Designing a nanobody against a bacterial YbaB/EbfC protein

How does a nanobody cover exposed hydrocarbon while satisfying the charged groups and backbone beside it? That is the problem at this site on a bacterial nucleoid-associated protein of the YbaB/EbfC family, where helices and strands mix nonpolar side chains with lysines and glutamates. All structures and binding outcomes here are computer predictions, not measurements.

Target sequence: MTSLSQAKDLFRMQREAKKVRKLLKKIHVEAEAEGVKVVVNGEQEVVSIEIAEEVPRESIAPRLIDALNRALKKAQVVAAEQMQGVLGDMGLPTEEGMRGLGK

Starting nanobody: QVQLVESGGGLVQAGGSLKVSCAASGRTSSNLPTAWFRQAPGKEREFVSGISSSGSTYYADSVKGRFTISRDNTKNTVSLQMDSLKPEDTAVYYCAALSSDLWWASEPQLYRYWGQGTQVTVSS

Folding the sequences together gives this model.
Amino acid sequence: MTSLSQAKDLFRMQREAKKVRKLLKKIHVEAEAEGVKVVVNGEQEVVSIEIAEEVPRESIAPRLIDALNRALKKAQVVAAEQMQGVLGDMGLPTEEGMRGLGK
Amino acid sequence: QVQLVESGGGLVQAGGSLKVSCAASGRTSSNLPTAWFRQAPGKEREFVSGISSSGSTYYADSVKGRFTISRDNTKNTVSLQMDSLKPEDTAVYYCAALSSDLWWASEPQLYRYWGQGTQVTVSS
Repeated sequence: MTSLSQAKDLFRMQREAKKVRKLLKKIHVEAEAEGVKVVVNGEQEVVSIEIAEEVPRESIAPRLIDALNRALKKAQVVAAEQMQGVLGDMGLPTEEGMRGLGK
Repeated sequence: QVQLVESGGGLVQAGGSLKVSCAASGRTSSNLPTAWFRQAPGKEREFVSGISSSGSTYYADSVKGRFTISRDNTKNTVSLQMDSLKPEDTAVYYCAALSSDLWWASEPQLYRYWGQGTQVTVSS
């Protein structure tokens, strides 16, 4: 009996999480390193890379690594904020509240 | 506290061109990500084009190559040049802006500020 109630709660959480993941694909985060611009989405997929013509060939890889890593970190923050909103709407602990509990 | 006002809508024949503009006023940190959405009668509001805080431009597949978004920071305006217009482009065009300059989105529910809309009608 209690396991059926727990199963219903888990399915609801999975459905809401899937909705948030779909929304995250619609969110885009940019970063740039001296003429190298990248865009990733909220699901941390690379959407585009633009490299200005004046960027020296030897500079492309290090600038791309820097821009991608910064964009992916920002995307993680945005994704966490969107998931916290879903958890709060469902009455579940948010990341801020869970940090207090998990101390 | 950002106010958005669209202008430039109207009636145009298929194959023609039209430019719509979005003037922003009020308290803003400038360069907020701005997008155009459109809504035809009986349909949901859909993404048309956007411009990020850094000036990157984005387009829905249905308008790529025909529409050009641009920003004029001296006038605080974002404009959408619409060329090769089709009857399917008929809609109310809305400009919208985010409250954050860290990201942009193609989903209307994420936009904080909205204009009142301008009608674009493309006759066959």

Numbering is sequential along each chain, with no antibody scheme, and residues belong to the binder unless marked as the target's. At the start, Ser52, Ser54 and Tyr58 of the CDR2 loop hydrogen-bond to target Glu30, and Ser56 to target Lys37. The CDR3 loop covers target Leu23, Ile27 and Val78 and pairs its backbone with target Lys26 and His28. Each variant is made from the parent, the best design so far.

Problem: What does W103G/R112K do in CDR3?

Solution: The variant is less likely to bind, by the model, and is dropped. Trp103 rests against target Ile27 and Val78, while Arg112 has no lasting contact. The variant cannot be placed reliably, plausibly because glycine leaves that nonpolar patch uncovered.

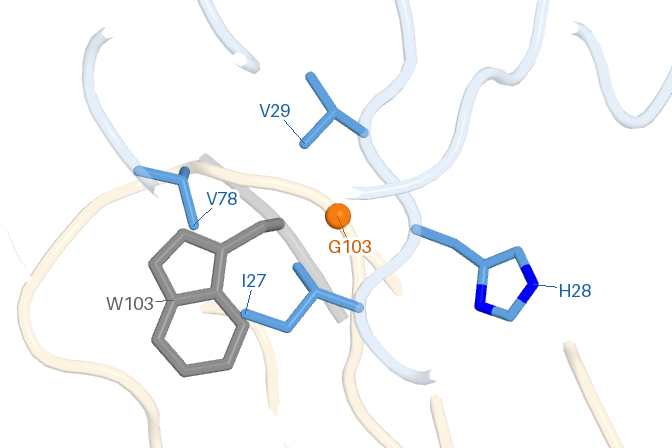
W103G near target Ile27 and Val78, with the old side chain in gray, the new residue in orange and target residues in blue. Dashes in these pictures mark polar contacts in a single prediction; the text follows the consensus of the predictions, so the two can differ.

Problem: How does L102E/W104T fare in the same loop?

Solution: Predicted binding is about the same, and the parent stays. Like the leucine, Glu102 only grazes target Val29, and it also brushes target Lys74. Thr104 loses the ring's packing against target His28 but keeps the backbone hydrogen bond, which may be the more important contact. Tyr58 also loses its bond to target Glu30.

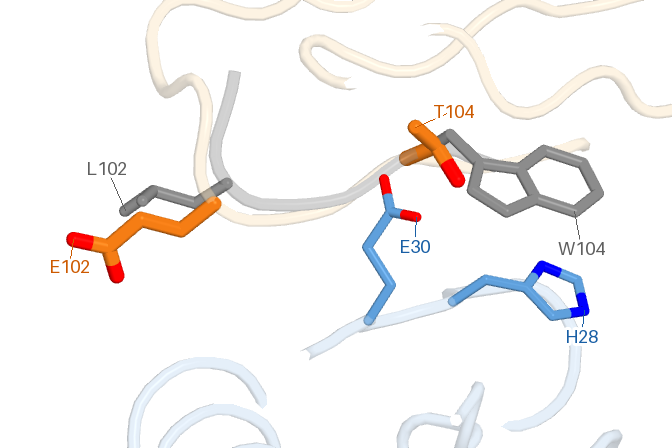
L102E/W104T with target His28 and Glu30.

Problem: What follows from Y58F/W103V, in CDR2 and CDR3?

Solution: The model finds binding less likely. Phenylalanine lacks the hydroxyl that Tyr58 offers target Glu30, and valine has much less reach than tryptophan toward target Ile27 and Val78. No dependable structure emerges, and either loss could be responsible.

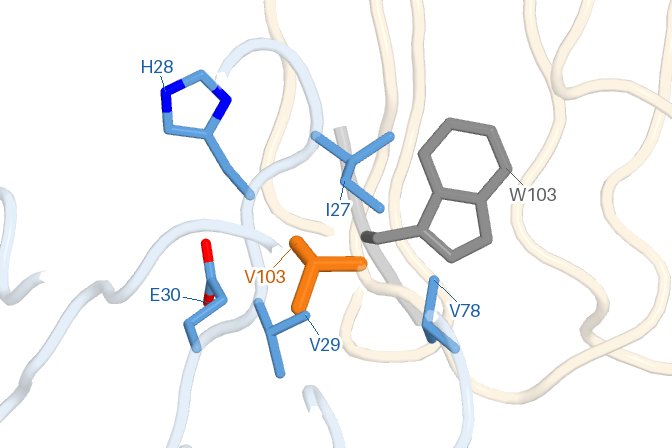
W103V with target Ile27, Glu30 and Val78.

Problem: What about T57A/W103F?

Solution: This variant is more likely to bind, by the model, and becomes the parent. Phe103 keeps the contacts with target Ile27 and Val78 and adds target Gln82, although Ala105 loosens from target Ile27. Position 57 in CDR2 makes no steady contact either way. A better fit of the smaller aromatic ring is plausible, but the edits are not tested apart.

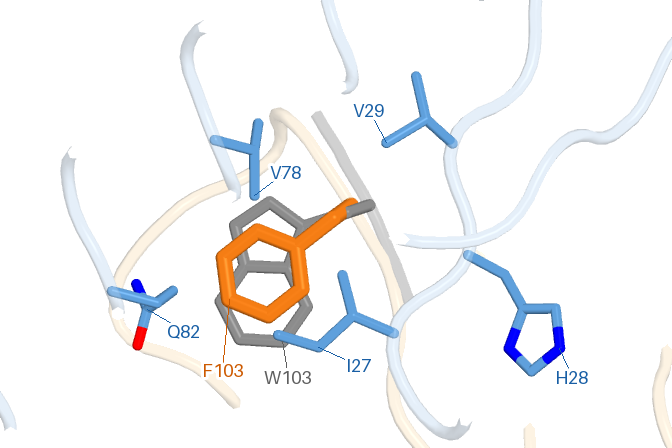
W103F with target Ile27, Val78 and Gln82.

Problem: What does A105S/L110F do in CDR3?

Solution: Modelled binding becomes more likely, and both edits carry forward. Where alanine only brushes the surface, Ser105 hydrogen-bonds to the backbone of target Lys26, while Ser106 loses its own backbone bond there. Phe110 retains leucine's contacts with target Leu23 and Ile27 and extends to target Gln82. The hydroxyl, the broader nonpolar face or both may help.

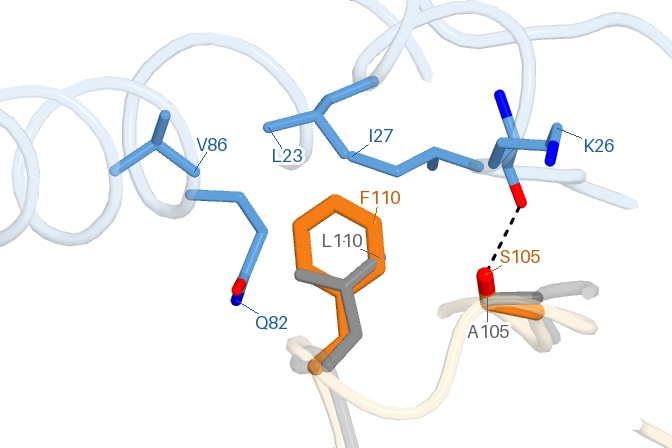
A105S/L110F with target Leu23, Lys26, Ile27 and Gln82.

Problem: How does S56G/F103I/F110E compare with this parent?

Solution: It is far less likely to bind, by the model, which finds no convincing arrangement. Glycine removes the hydroxyl with which Ser56 bonds to target Glu30 and Lys37. Both rings against target Ile27 and Gln82 also go, and a carboxylate at 110 probably suits the neighborhood of target Leu23 poorly.

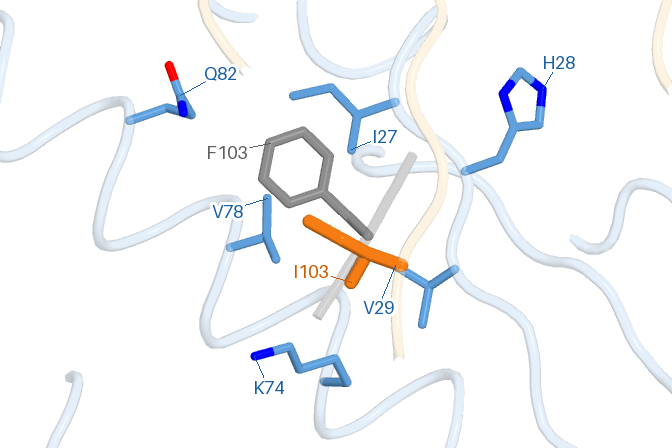
F103I with target Ile27, Val78 and Gln82.

Problem: What is the effect of S100G/R112K in CDR3?

Solution: Binding is predicted to be less likely, so the parent stands. Neither position holds the target steadily before or after, and the contacts do not explain the decline.

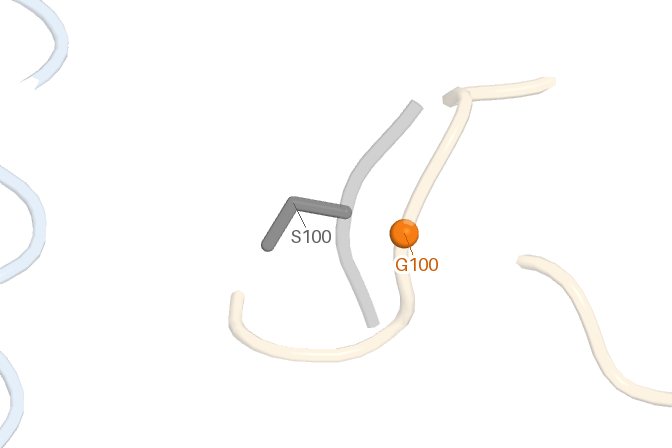
S100G, with no target residue near enough to draw.

Problem: And the neighboring pair S99T/S100G?

Solution: The model rates this variant far less likely to bind. Neither position engages the target in either form, yet Leu102 loses its packing against target Val78. A branched threonine beside a flexible glycine may alter the shape of the loop.

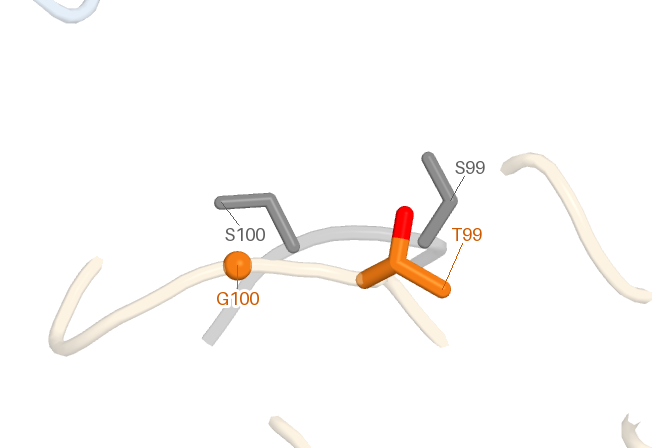
S99T/S100G, with no target residue within drawing range.

Problem: What happens with L98S/S99T?

Solution: Computed binding is far less likely, and the parent is kept. Old and new residues alike lack steady target contacts, leaving the cause unclear. S99T is shared with the previous variant, which makes it a suspect without isolating it.

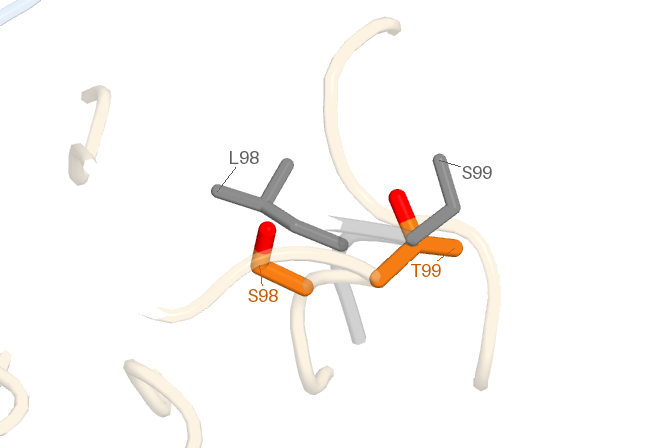
L98S/S99T, with no target residue close enough to show.

Problem: What does F103L/Q109E do in CDR3?

Solution: It makes binding far less likely, by the model, and leaves the binder's placement uncertain. Leucine is nonpolar but may not replace the flat face that Phe103 presents to target Ile27, Val78 and Gln82. Glu109 also adds charge where glutamine skims target Leu23 and Val86.

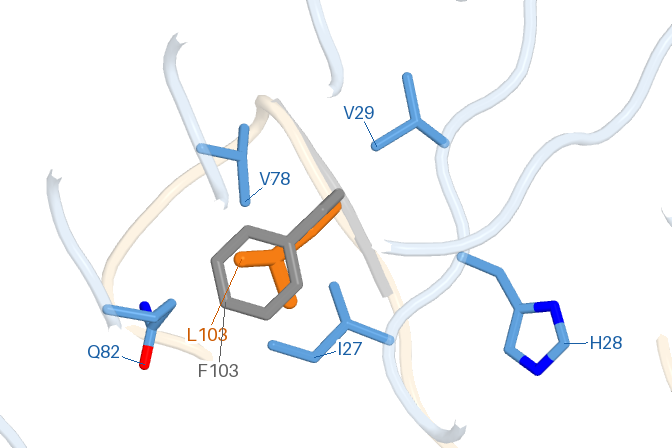
F103L with target Ile27, Val78 and Gln82.

Problem: How does S56K/L102D/F103H fare across CDR2 and CDR3?

Solution: This variant is predicted to be less likely to bind. Lys56 trades serine's hydrogen bonds for packing against target Glu30 and Val39 and a salt bridge to target Glu50. Asp102 keeps target Val78, loses target Lys74 and sits near the like charge of target Glu81. His103 keeps target Ile27 and Val78 but loses target Gln82. Repulsion and lost contacts may outweigh the new salt bridge.

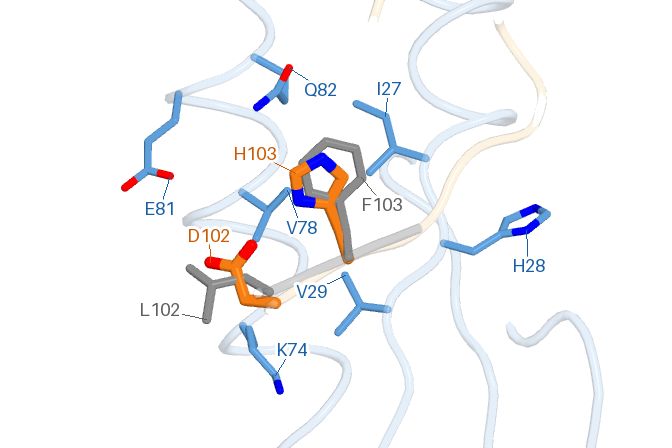
L102D/F103H with target Ile27, Lys74, Val78 and Glu81.

Problem: What comes of S30G/L98S/S100G, in CDR1 and CDR3?

Solution: By the model, it is more likely to bind, and it becomes the parent. None of the replaced residues has a steady contact, nor does Gly30, but Ser98 now hydrogen-bonds to target Gln82 and Gly100 lightly touches target Glu81 and Gln82.

The neighboring contacts rearrange. Asp101 gains a salt bridge with target Lys74, and Leu102 moves from target Val78 to target Ile27. Phe103 shifts onto target Val29, Glu30 and Val39, pairing its backbone with target His28, while Tyr58 loses its bond to target Glu30. Since L98S and S100G each appear in earlier losing variants, their effect seems to depend on the accompanying edits.

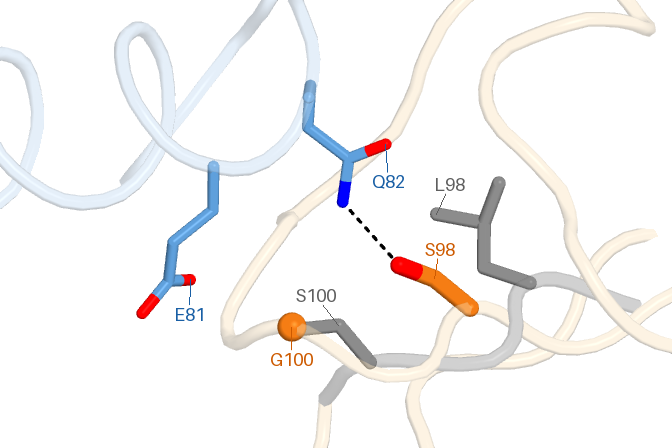
L98S/S100G with target Glu81 and Gln82.

Problem: What does W104R/S106G/Q109S do to this CDR3?

Solution: Binding becomes far less likely in the model, with no trustworthy complex. In the parent, Trp104 packs against and hydrogen-bonds to target His28, while Ser106 and Gln109 make only glancing contacts. An earlier parent tolerates threonine at 104, so ring loss alone may not explain this. Arginine's charge or a looser loop could contribute.

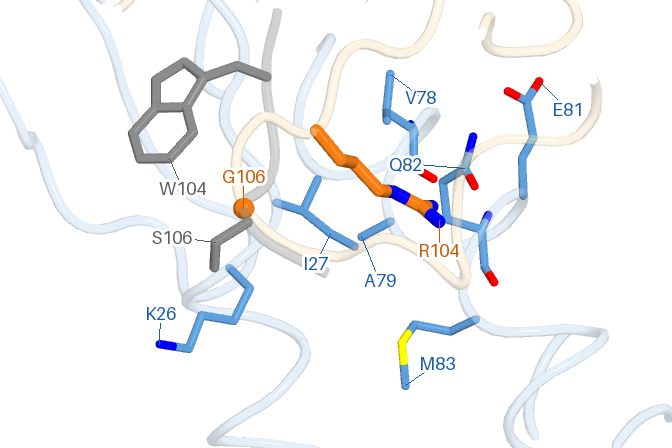
W104R/S106G laid onto the parent's pose, with target Lys26, Ile27, Val78 and Gln82.

Problem: What about S54E/F103W, in CDR2 and CDR3?

Solution: The variant is far less likely to bind, by the model, and has no settled position. Glu54 replaces a hydrogen bond to target Glu30 with potential repulsion. Tryptophan, accommodated at 103 in the starting design, may be too bulky for the present location by target Val29 and Val39.

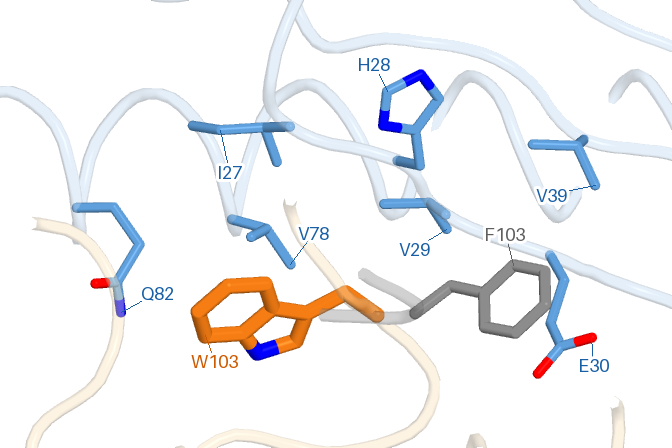
F103W with target Val29, Glu30 and Val39.

Problem: How does F103L/S106G compare?

Solution: Predicted binding is far less likely, and the geometry is unresolved. Leucine removes the ring lying across target Val29, Glu30 and Val39. Ser106 only grazes target Lys26, but glycine there could make the loop harder to hold in shape.

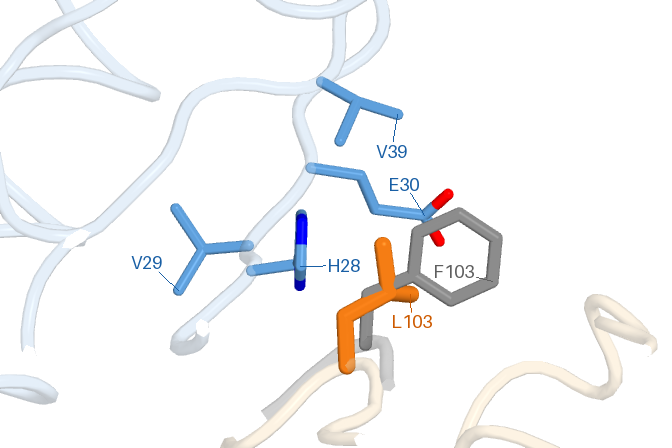
F103L with target His28, Val29, Glu30 and Val39.

Problem: What is the effect of S54Y/S98D?

Solution: The model judges binding far less likely. Tyr54 leans against target Glu30 without serine's hydrogen bond, Asp98 loses the bond to target Gln82, and the salt bridge from Asp101 to target Lys74 disappears. Small, neutral hydroxyl side chains appear to fit these polar contacts better.

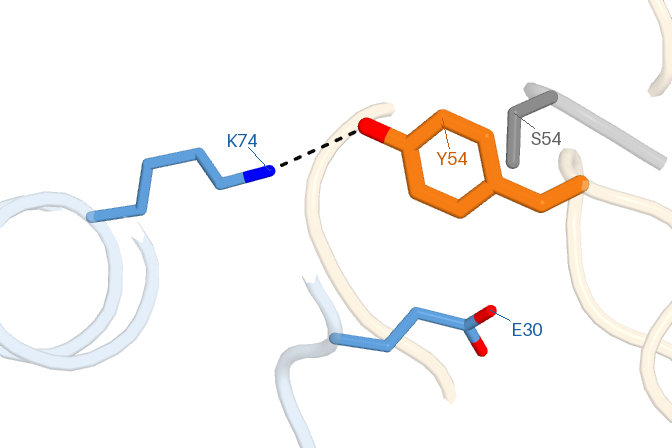
S54Y with target Glu30 and Lys74.

Problem: What does L102I/E107M do in CDR3?

Solution: It is computed to be far less likely to bind, and no reliable complex results. Isoleucine branches nearer the backbone, which may disturb Leu102's fit against target Ile27. Glu107 lies against target Leu23 and Lys26, and methionine removes a charge that may complement that lysine.

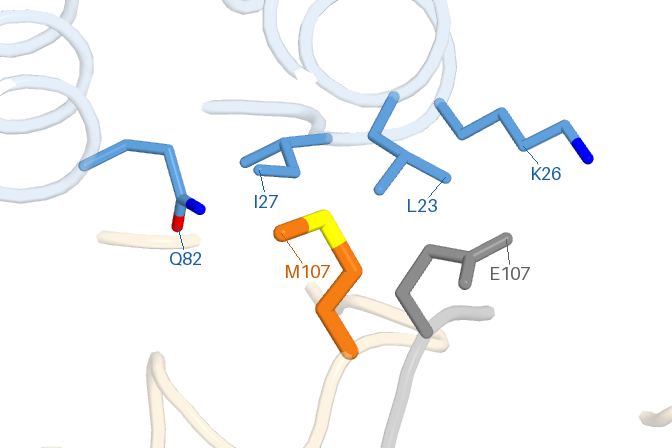
E107M with target Leu23 and Lys26.

Problem: How does F103H/Q109V/F110S fare?

Solution: Binding is far less likely, by the model, which cannot place the variant with confidence. Histidine brings polarity where Phe103 meets target Val29 and Val39, and serine cannot span target Leu23, Ile27, Gln82 and Met83 as Phe110 does. Gln109 has little contact to lose, so reduced nonpolar coverage is a reasonable explanation.

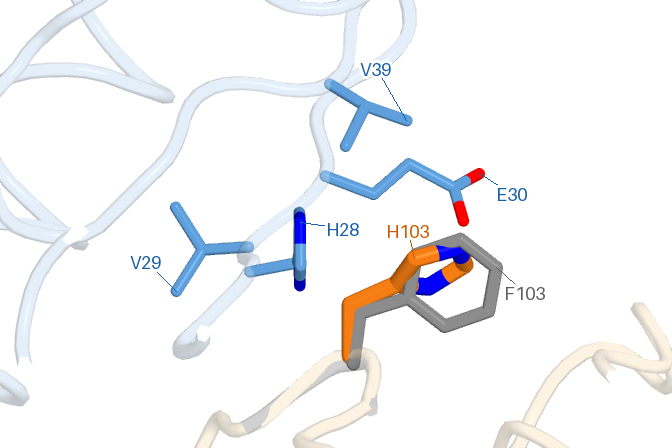
F103H with target His28, Val29, Glu30 and Val39.

The best design carries S30G/T57A/L98S/S100G/W103F/A105S/L110F. By the model, it is far more likely to bind than the start, and its interface is predicted with confidence.

Final sequence: QVQLVESGGGLVQAGGSLKVSCAASGRTSGNLPTAWFRQAPGKEREFVSGISSSGSAYYADSVKGRFTISRDNTKNTVSLQMDSLKPEDTAVYYCAASSGDLFWSSEPQFYRYWGQGTQVTVSS

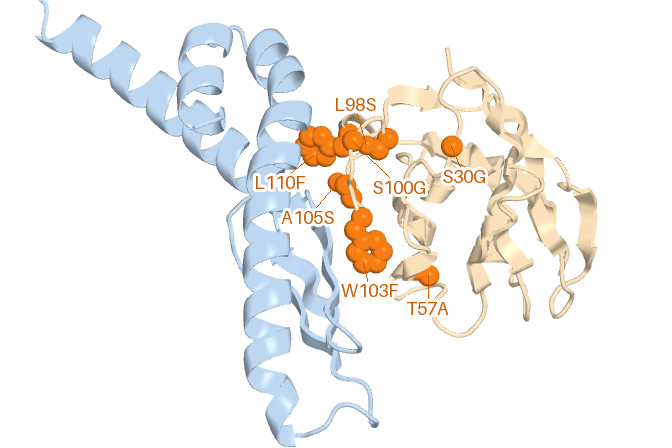
The final complex, with the target in pale blue, the binder in pale orange and side chains that differ from the start as orange spheres.

What does this target want from a binder? The predictions favor a nonpolar CDR3 center, with phenylalanine at 103 against target Val29 and Val39, leucine at 102 against target Ile27, and phenylalanine at 110 across target Leu23, Ile27 and Met83. Hydrogen bonds secure it, from the backbones of Phe103 and Trp104 to target His28 and from Ser105 to the backbone of target Lys26. Around it, they favor serines at 52, 54 and 56 for target Glu30 and Lys37, serine at 98 for target Gln82, aspartate at 101 for target Lys74 and glutamate at 107 beside target Lys26.

The predictions disfavor variants with small, aliphatic or polar residues at 103, polar residues at 110, larger residues at 54 or threonine at 99. Because these edits all come in combinations, each preference is an inference, and even loop positions with no target contact deserve care.